Student: How does a nanobody grip a site that mixes greasy side chains with exposed backbone, whose polar groups need new partners once water is displaced? That is the problem posed by this TRUD domain-containing protein.

The target sequence is: MQYHLASYYLPHEKPMVMIEKVHFVDEQQCICSVEVNKQGILSPFLNEDDALPNFYAIELMAQTIGVWNGYHGMVNYQKPTLGMLLGGRAIKSTLNAFPYNSHLMIHADLVLNDAKLANFECKITINQQIVTTGKLNVYEPDECELDNLFGQQRFG

The starting nanobody is: QVQLVESGGGLVQPGGSLRLSCAASGFISDNYIMAWFRQAPGKEREGVSWLHLQYGATTYVDSVKDRFTISRHNANNTVYLQMNMLKPEDTAIYYCAAFRLGLIFGNKNGGNYWGQGTQVTVSS

A model of the two together, with the target as the first chain:
Amino acid sequence: MQYHLASYYLPHEKPMVMIEKVHFVDEQQCICSVEVNKQGILSPFLNEDDALPNFYAIELMAQTIGVWNGYHGMVNYQKPTLGMLLGGRAIKSTLNAFPYNSHLMIHADLVLNDAKLANFECKITINQQIVTTGKLNVYEPDECELDNLFGQQRFG
Amino acid sequence: QVQLVESGGGLVQPGGSLRLSCAASGFISDNYIMAWFRQAPGKEREGVSWLHLQYGATTYVDSVKDRFTISRHNANNTVYLQMNMLKPEDTAIYYCAAFRLGLIFGNKNGGNYWGQGTQVTVSS
């Protein structure tokens, strides 16, 4: 299966696209990747050691869920809904920062999809070793909530 | 809804200093990255500096490293860019930006806020 870049499925614009390639999407999971280097899309977020601080892990996971949702919205000819992160829990990491030149693989596995709430179990691997795990809860706001939060600027 | 207003631009001689301010109206939580961008005449807008509000982490494009400092005033919605040792190449319109983290999907403009810009001119 050939996929577009992650940005194709995401509403994000530069510099906030923080994942790059889509490797797999089905009804239950999504796998994306990004390179930690100064020449790529993560360059604005690197620390003085040119590593990505681990507190960005939740955003990498959230954007991988975003690819899952955007892919299914496009395949089904349905408008992707605006999703909001309610929170991440049980975030555990073995690294303070993802090292320079590492290849991050981000996995999001759908656990529950109930009307306007979804739960994902996520992980990040380097060389097939898990370095971060987390559980992310997302919800779909209605159009009234979107208008109250973003107003007219969401269309500009 | 967030609105951003820049101030502090102006005309300065090479080697001089300026301090830009970005005042945010509306609620800005720790779930944002604040940033400064600039656009010189005839060039694309480029990122200059980033500040992660929750963790205080900062980054800079190489061309301004050790000359520019991004900071946040305690407990308020104001972000600063201290620009030292200014060069003619720093001449640009400087924009403040705020980028909300944790958006999974939505429209292309959701959670991204930009100011209208402030002119910085470095000239003798």
């Amino acid at each position: 299966m050939q996929y577009h870049l992650a940005s194709y499925y995401l509403p994000h614009e530069k510099p906030m696209v923080m994942i790059e390639k889509v490797h797999f999407v089905d009804e239950q999971q999504c796998i994306c990747s990004v390179e930690v280097n100064k020449q790529g899309i993560l360059s604005p977020f690197l620390n003085e050691d040119d590593a990505l601080p681990n507190f960005y892990a939740i955003e990498l996971m959230a954007q991988t869920i975003g690819v899952w949702n955007g892919y299914h919205g496009m395949v089904n000819y349905q408008k992707p809904t605006l999703g909001m992160l309610l929170g991440g829990r049980a975030i555990k990491s073995t690294l303070n920062a993802f090292p320079y030149n590492s290849h991050l693989m981000i996995h999001a596995d759908l656990v529950l999809n109930d009307a306007k709430l979804a739960n994902f179990e996520c992980k990040i691997t380097i060389n097939q070793q898990i370095v971060t795990t987390g559980k992310l809860n997302v919800y779909e706001p209605d159009e009234c909530e979107l208008d109250n939060l973003f107003g007219q600027q969401r269309f500009g | 809804q967030v609105q951003l207003v820049e101030s502090g631009g102006g005309l300065v001689q090479p080697g001089g200093s300026l301090r830009l301010s970005c005042a945010a109206s509306g609620f800005i939580s720790d779930n944002y990255i604040m940033a400064w961008f600039r656009q010189a005449p005839g060039k694309e807008r480029e990122g200059v500096s980033w500040l992660h509000l929750q963790y205080g982490a900062t980054t800079y494009v190489d061309s301004v490293k050790d000359r520019f400092t991004i900071s946040r005033h305690n407990a308020n919605n104001t972000v600063y860019l201290q620009m030292n040792m200014l060069k003619p190449e720093d001449t640009a319109i400087y924009y403040c930006a705020a980028f909300r983290l944790g958006l999974i999907f939505g429209n292309k403009n959701g959670g991204n806020y930009w100011g209208q810009g402030t002119q910085v001119t470095v000239s003798s």

Tutor: It has to match both shape and hydrogen bonding. All complexes here are models, so the outcomes are predictions rather than measurements. Numbering is sequential along each chain, with no antibody scheme. Initially, the binder's CDR2 lies against target P44, F45, F55 and Y56, while CDR3 pairs with the backbone of target G83 and L85.

Student: What does F105S+N109D do in CDR3?

Tutor: It ranks better and becomes the current lead. F105 rests against target N69, T81, L82 and G83, whereas serine hydrogen-bonds to N69 and the backbone of the others, which may suit this polar edge. D109 gives up the asparagine's contact with target R154. Neither change is tested alone.

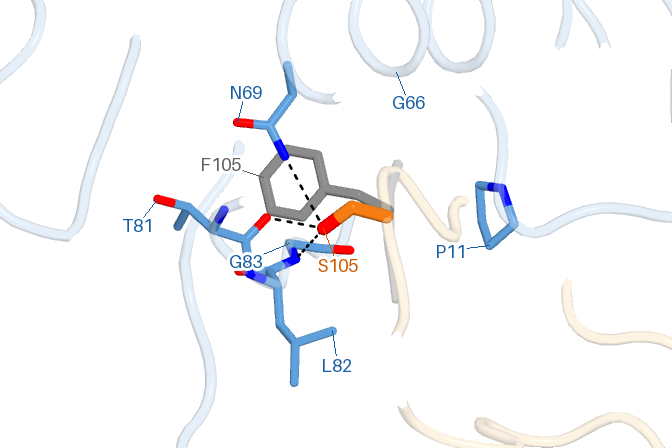
F105S near target N69, T81, L82 and G83, with the old side chain gray, the new one orange and target residues blue. Dashes in these pictures mark polar contacts in a single prediction; the description keeps to bonds found in a majority of the models.

Student: And adding I28V+N107P+Y113E?

Tutor: Predicted affinity increases, and all three carry forward. In CDR3, N107 has no stable partner, but proline sits against target F150 and Q153, perhaps also stiffening the loop. Binder L103 gains target F150, and binder D109 bonds to target P11 through the backbone. Position 28 in CDR1 stays out of contact, and 113 only grazes the target.

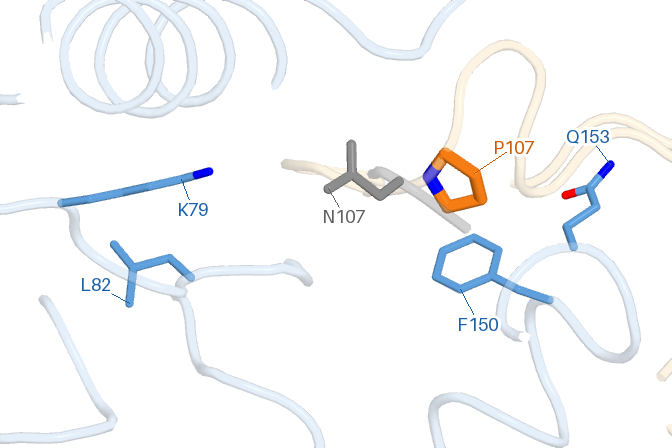
N107P with target L82, F150 and Q153.

Student: How does L101I+G106A+P107S fare?

Tutor: It ranks far worse. Within CDR3, serine loses proline's packing, isoleucine only brushes target M16 and E59 where leucine lies snugly, and 106 remains marginal. The binder also shifts, so blame is hard to assign.

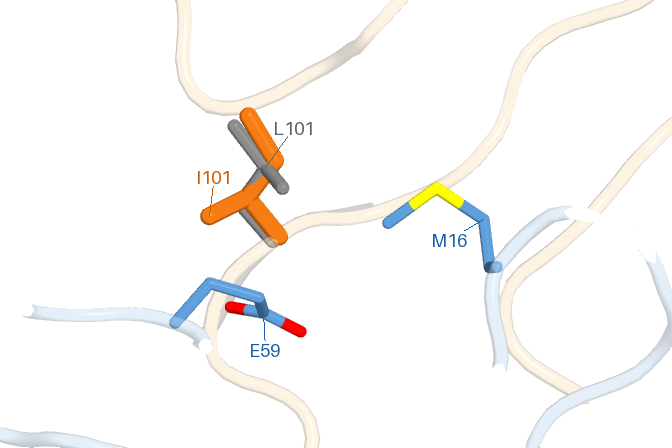
L101I beside target M16 and E59.

Student: What about P107N+K108R?

Tutor: This variant underperforms badly in silico, and the binder moves. Proline's contacts vanish again. Its neighbor K108 hydrogen-bonds to the backbone of target S7 and L10 and leans on P11, while arginine merely skims target Q153. Keeping the positive charge is apparently not enough.

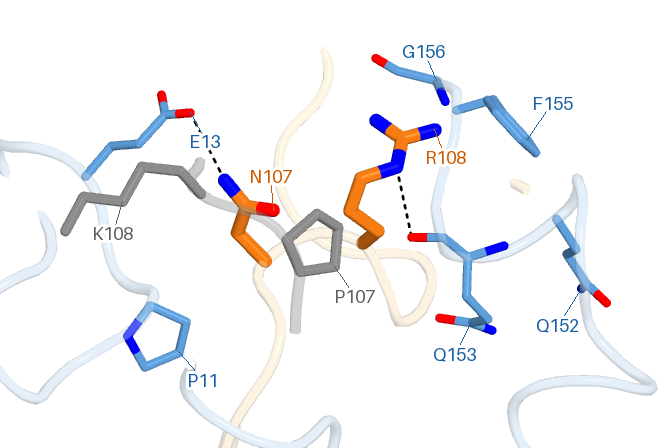
P107N+K108R near target P11, E13 and Q153, with the old binder laid onto the new pose.

Student: What happens with D109G+E113Y?

Tutor: It outperforms the current lead in silico and replaces it. Glycine keeps the backbone bond to target P11 and removes an acid beside target E13, plausibly easing repulsion. The restored tyrosine at the end of CDR3 bonds to the backbone of target L149 and lies against Q153. Either change could be responsible.

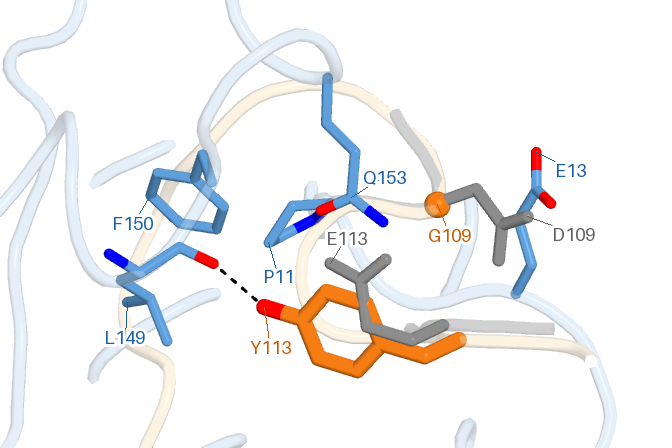
D109G+E113Y with target P11, E13, L149 and Q153.

Student: And Y55A+T59S+Y113R?

Tutor: Predicted affinity is about the same, so the current lead stays. In CDR2, alanine still meets target F55, and serine preserves threonine's hydrogen bond to the backbone of target P44. Arginine retains the bond to target L149, though not the Q153 packing. Those surviving contacts may explain the tolerance.

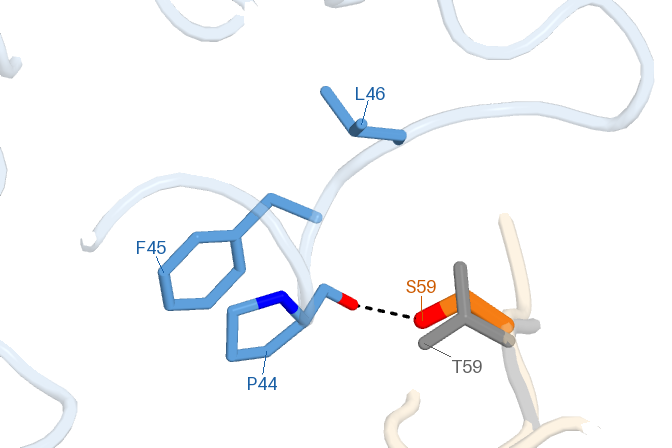
T59S beside target P44, F45 and L46.

Student: Where does I33M+G109Y rank?

Tutor: Far worse. Tyrosine trades glycine's bond with target P11 for contacts around target M84, E140 and L146. The binder shifts, and its L103 and P107 both leave target F150. In CDR1, methionine keeps target M16 and F45 but loses Y56. The new contacts seem a poor exchange for the old arrangement.

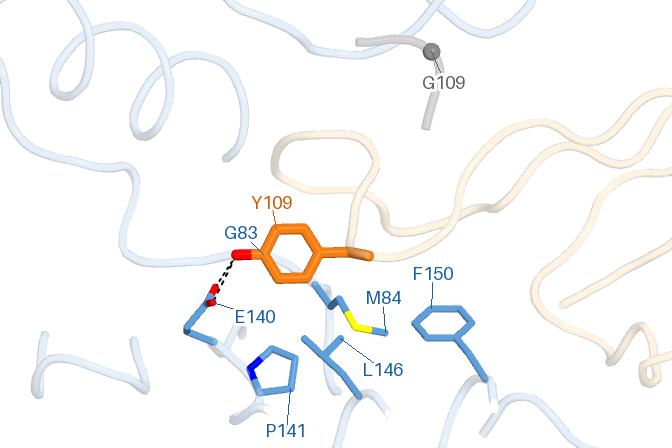
G109Y near target M84, E140, P141 and L146, with the old binder laid onto the new pose.

Student: What does L103I+G111S do?

Tutor: The ranking is essentially unchanged, and neither change is kept. Isoleucine covers target M84 and F150 as leucine does, adding L149 and a backbone bond to H12. Farther along CDR3, serine loses glycine's backbone bond to target Q153. These effects may be small, or may cancel.

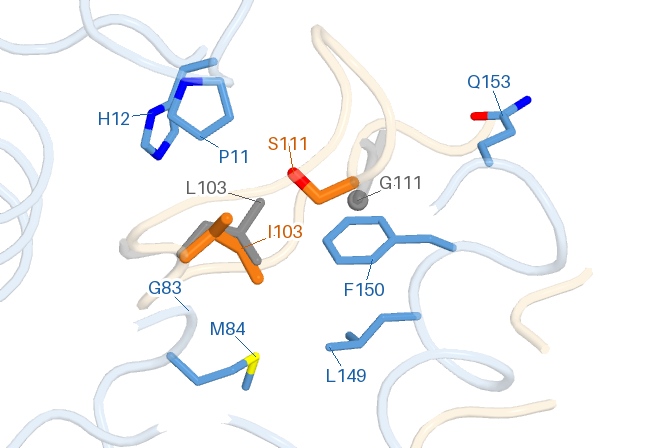
L103I+G111S with target H12, M84, L149, F150 and Q153.

Student: How about F99M+R100N, early in CDR3?

Tutor: That is expected to reduce affinity. Methionine still contacts target P15 and M16, though without an aromatic face. The shorter asparagine hardly reaches target L149, which arginine lies against, and binder N112 loses its bond to target Q153. Lost reach is one plausible cause.

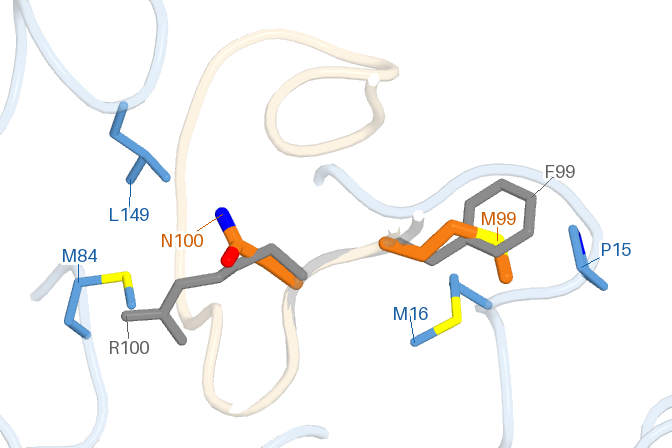
F99M+R100N with target P15, M16 and L149.

Student: And I104P+K108R?

Tutor: Predicted affinity decreases sharply. Binder I104 nestles among target A62, I65, M84 and V138 while pairing with the G83 backbone. Proline stays in that pocket but has no amide hydrogen to donate, and both it and binder S105 lose their bonds to G83. Arginine also forfeits lysine's bonds to target S7, L10 and H12, so both changes are suspect.

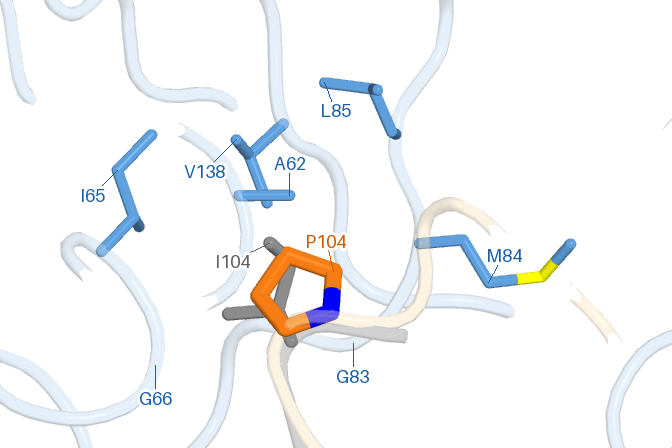
I104P among target A62, I65, G83, M84 and V138.

Student: What comes of G106S+G111R+Y113I?

Tutor: It ranks worse. Isoleucine loses tyrosine's hold on target L149 and Q153, arginine swaps glycine's Q153 bond for contact with target F155, and 106 stays peripheral. Binder P107 and K108 also lose contacts, suggesting that the disturbance spreads along CDR3.

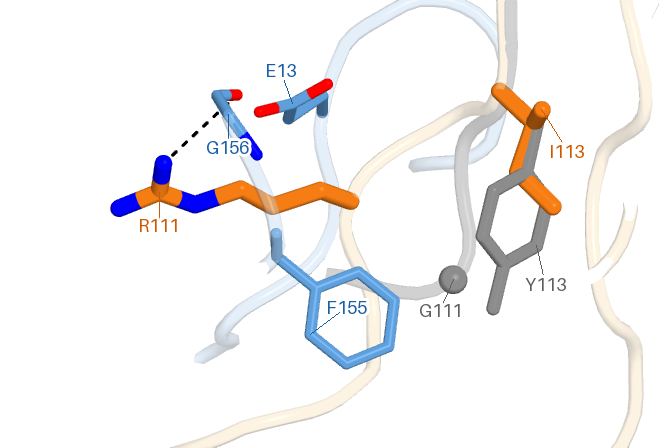
G111R+Y113I near target E13, F155 and G156, with the old binder laid onto the new pose.

Student: What if S105F+P107N restores those starting residues?

Tutor: The variant underperforms by a wide margin in silico. Phenylalanine keeps the backbone bond to target G83 and touches P80, but asparagine abandons target F150 and Q153. That fits a role for proline, although the changes are not separated.

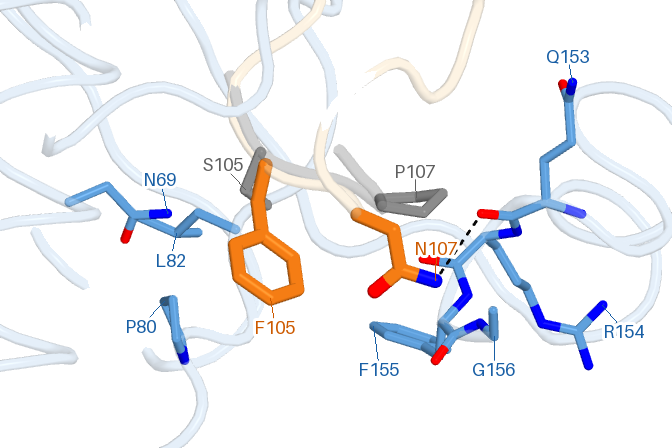
S105F+P107N with target N69, P80, Q153 and R154.

Student: How does L103W+K108M compare?

Tutor: It ranks worse. Tryptophan keeps target M84 and F150 and adds P11 and H12, though binder I104 loses M84. Methionine still meets target P11, but it lacks the ammonium group that lysine offers to backbone carbonyls. Losing those bonds may outweigh the extra packing.

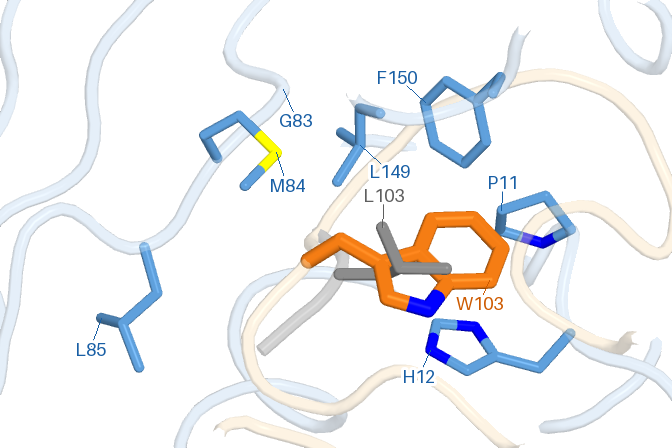
L103W with target P11, H12, M84 and F150.

Student: And L103W+P107Y?

Tutor: This pair is expected to reduce affinity greatly. Tryptophan again covers target M84 and F150, but tyrosine lies against target R154 instead of F150 and Q153. Binder K108 loses its bonds to target S7 and H12, so the larger rings may distort the loop.

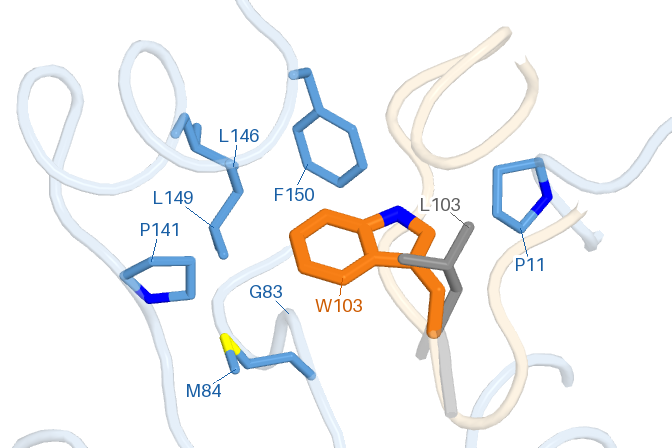
L103W with target M84, L146 and F150.

Student: What about Y55N+G111K?

Tutor: It ranks far worse, which the local contacts do not readily explain. Asparagine still meets target F55, and lysine bonds to target Q153 while adding L149 and F150. Losses elsewhere may matter, including the bond from binder T59 to target P44 and the contact of binder R100 with target L149.

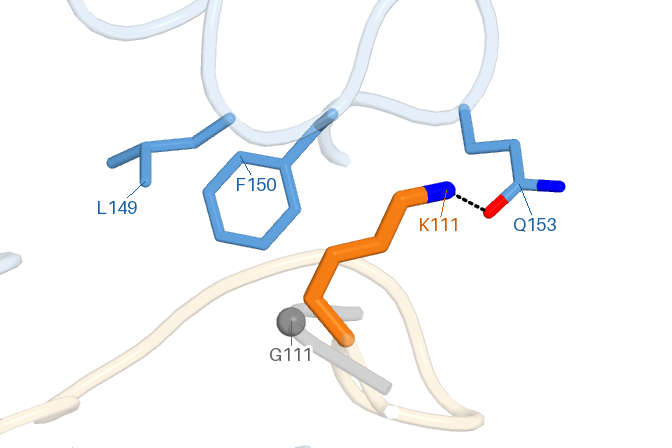
G111K beside target L149, F150 and Q153.

Student: What does Y32H+P107F give?

Tutor: Predicted affinity decreases. Position 32 in CDR1 has no stable target contact either way. Phenylalanine retains target F150 and Q153 and adds R154, while binder R100 leaves target L149. Proline may therefore contribute backbone shape as well as packing, though an indirect effect of histidine remains possible.

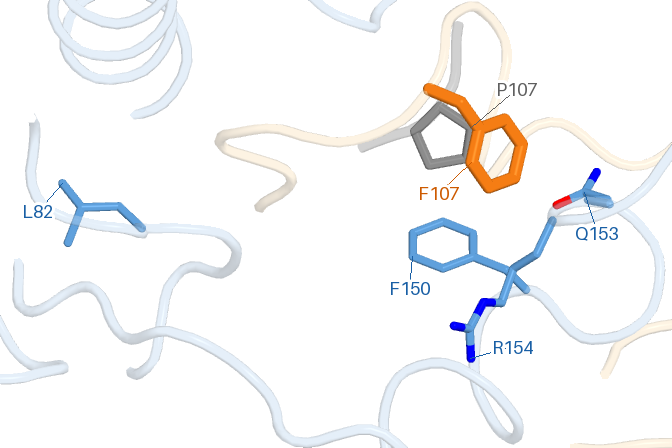
P107F with target F150, Q153 and R154.

Student: Which design comes out best overall?

Tutor: The current lead, which carries I28V+F105S+N107P+N109G relative to the start. It ranks far better than the starting nanobody, and its interface is modeled with confidence.

Its sequence is: QVQLVESGGGLVQPGGSLRLSCAASGFVSDNYIMAWFRQAPGKEREGVSWLHLQYGATTYVDSVKDRFTISRHNANNTVYLQMNMLKPEDTAIYYCAAFRLGLISGPKGGGNYWGQGTQVTVSS

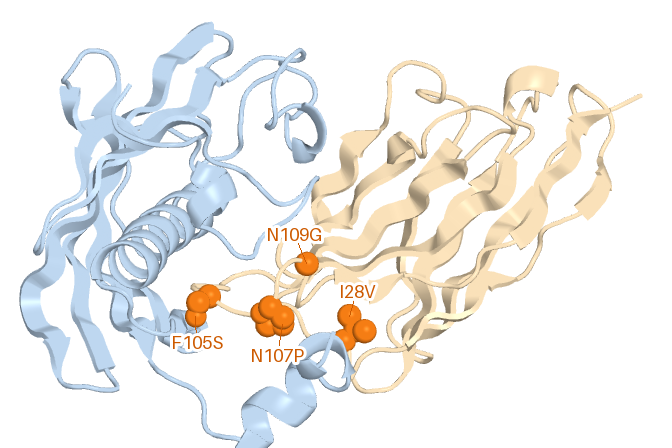
The whole final complex, with the target pale blue, the binder pale orange and side chains that differ from the start as orange spheres.

Student: So what does this target want from a binder?

Tutor: The predictions favor a CDR3 that combines backbone pairing with well-fitted hydrophobic groups, though every change comes with others, so individual roles are inferred. Binder G102, I104 and S105 pair with target L85 and G83, with isoleucine filling the nonpolar pocket and a small polar residue preferred at 105. Leucine or isoleucine at 103 and proline at 107 cover target F150. Lysine at 108 bonds to the backbone of target S7, L10 and H12, and glycine at 109 fits beside target P11. Binder F99, R100, L101 and Y113 add packing, while I33 and CDR2 cover the target's aromatic patch, where alanine at binder 55 and serine at 59 appear tolerable.

The predictions disfavor variants that replace binder P107 or K108, remove the backbone donor at 104, or put bulky side chains at 103, 109 or 111, even when these bring new contacts.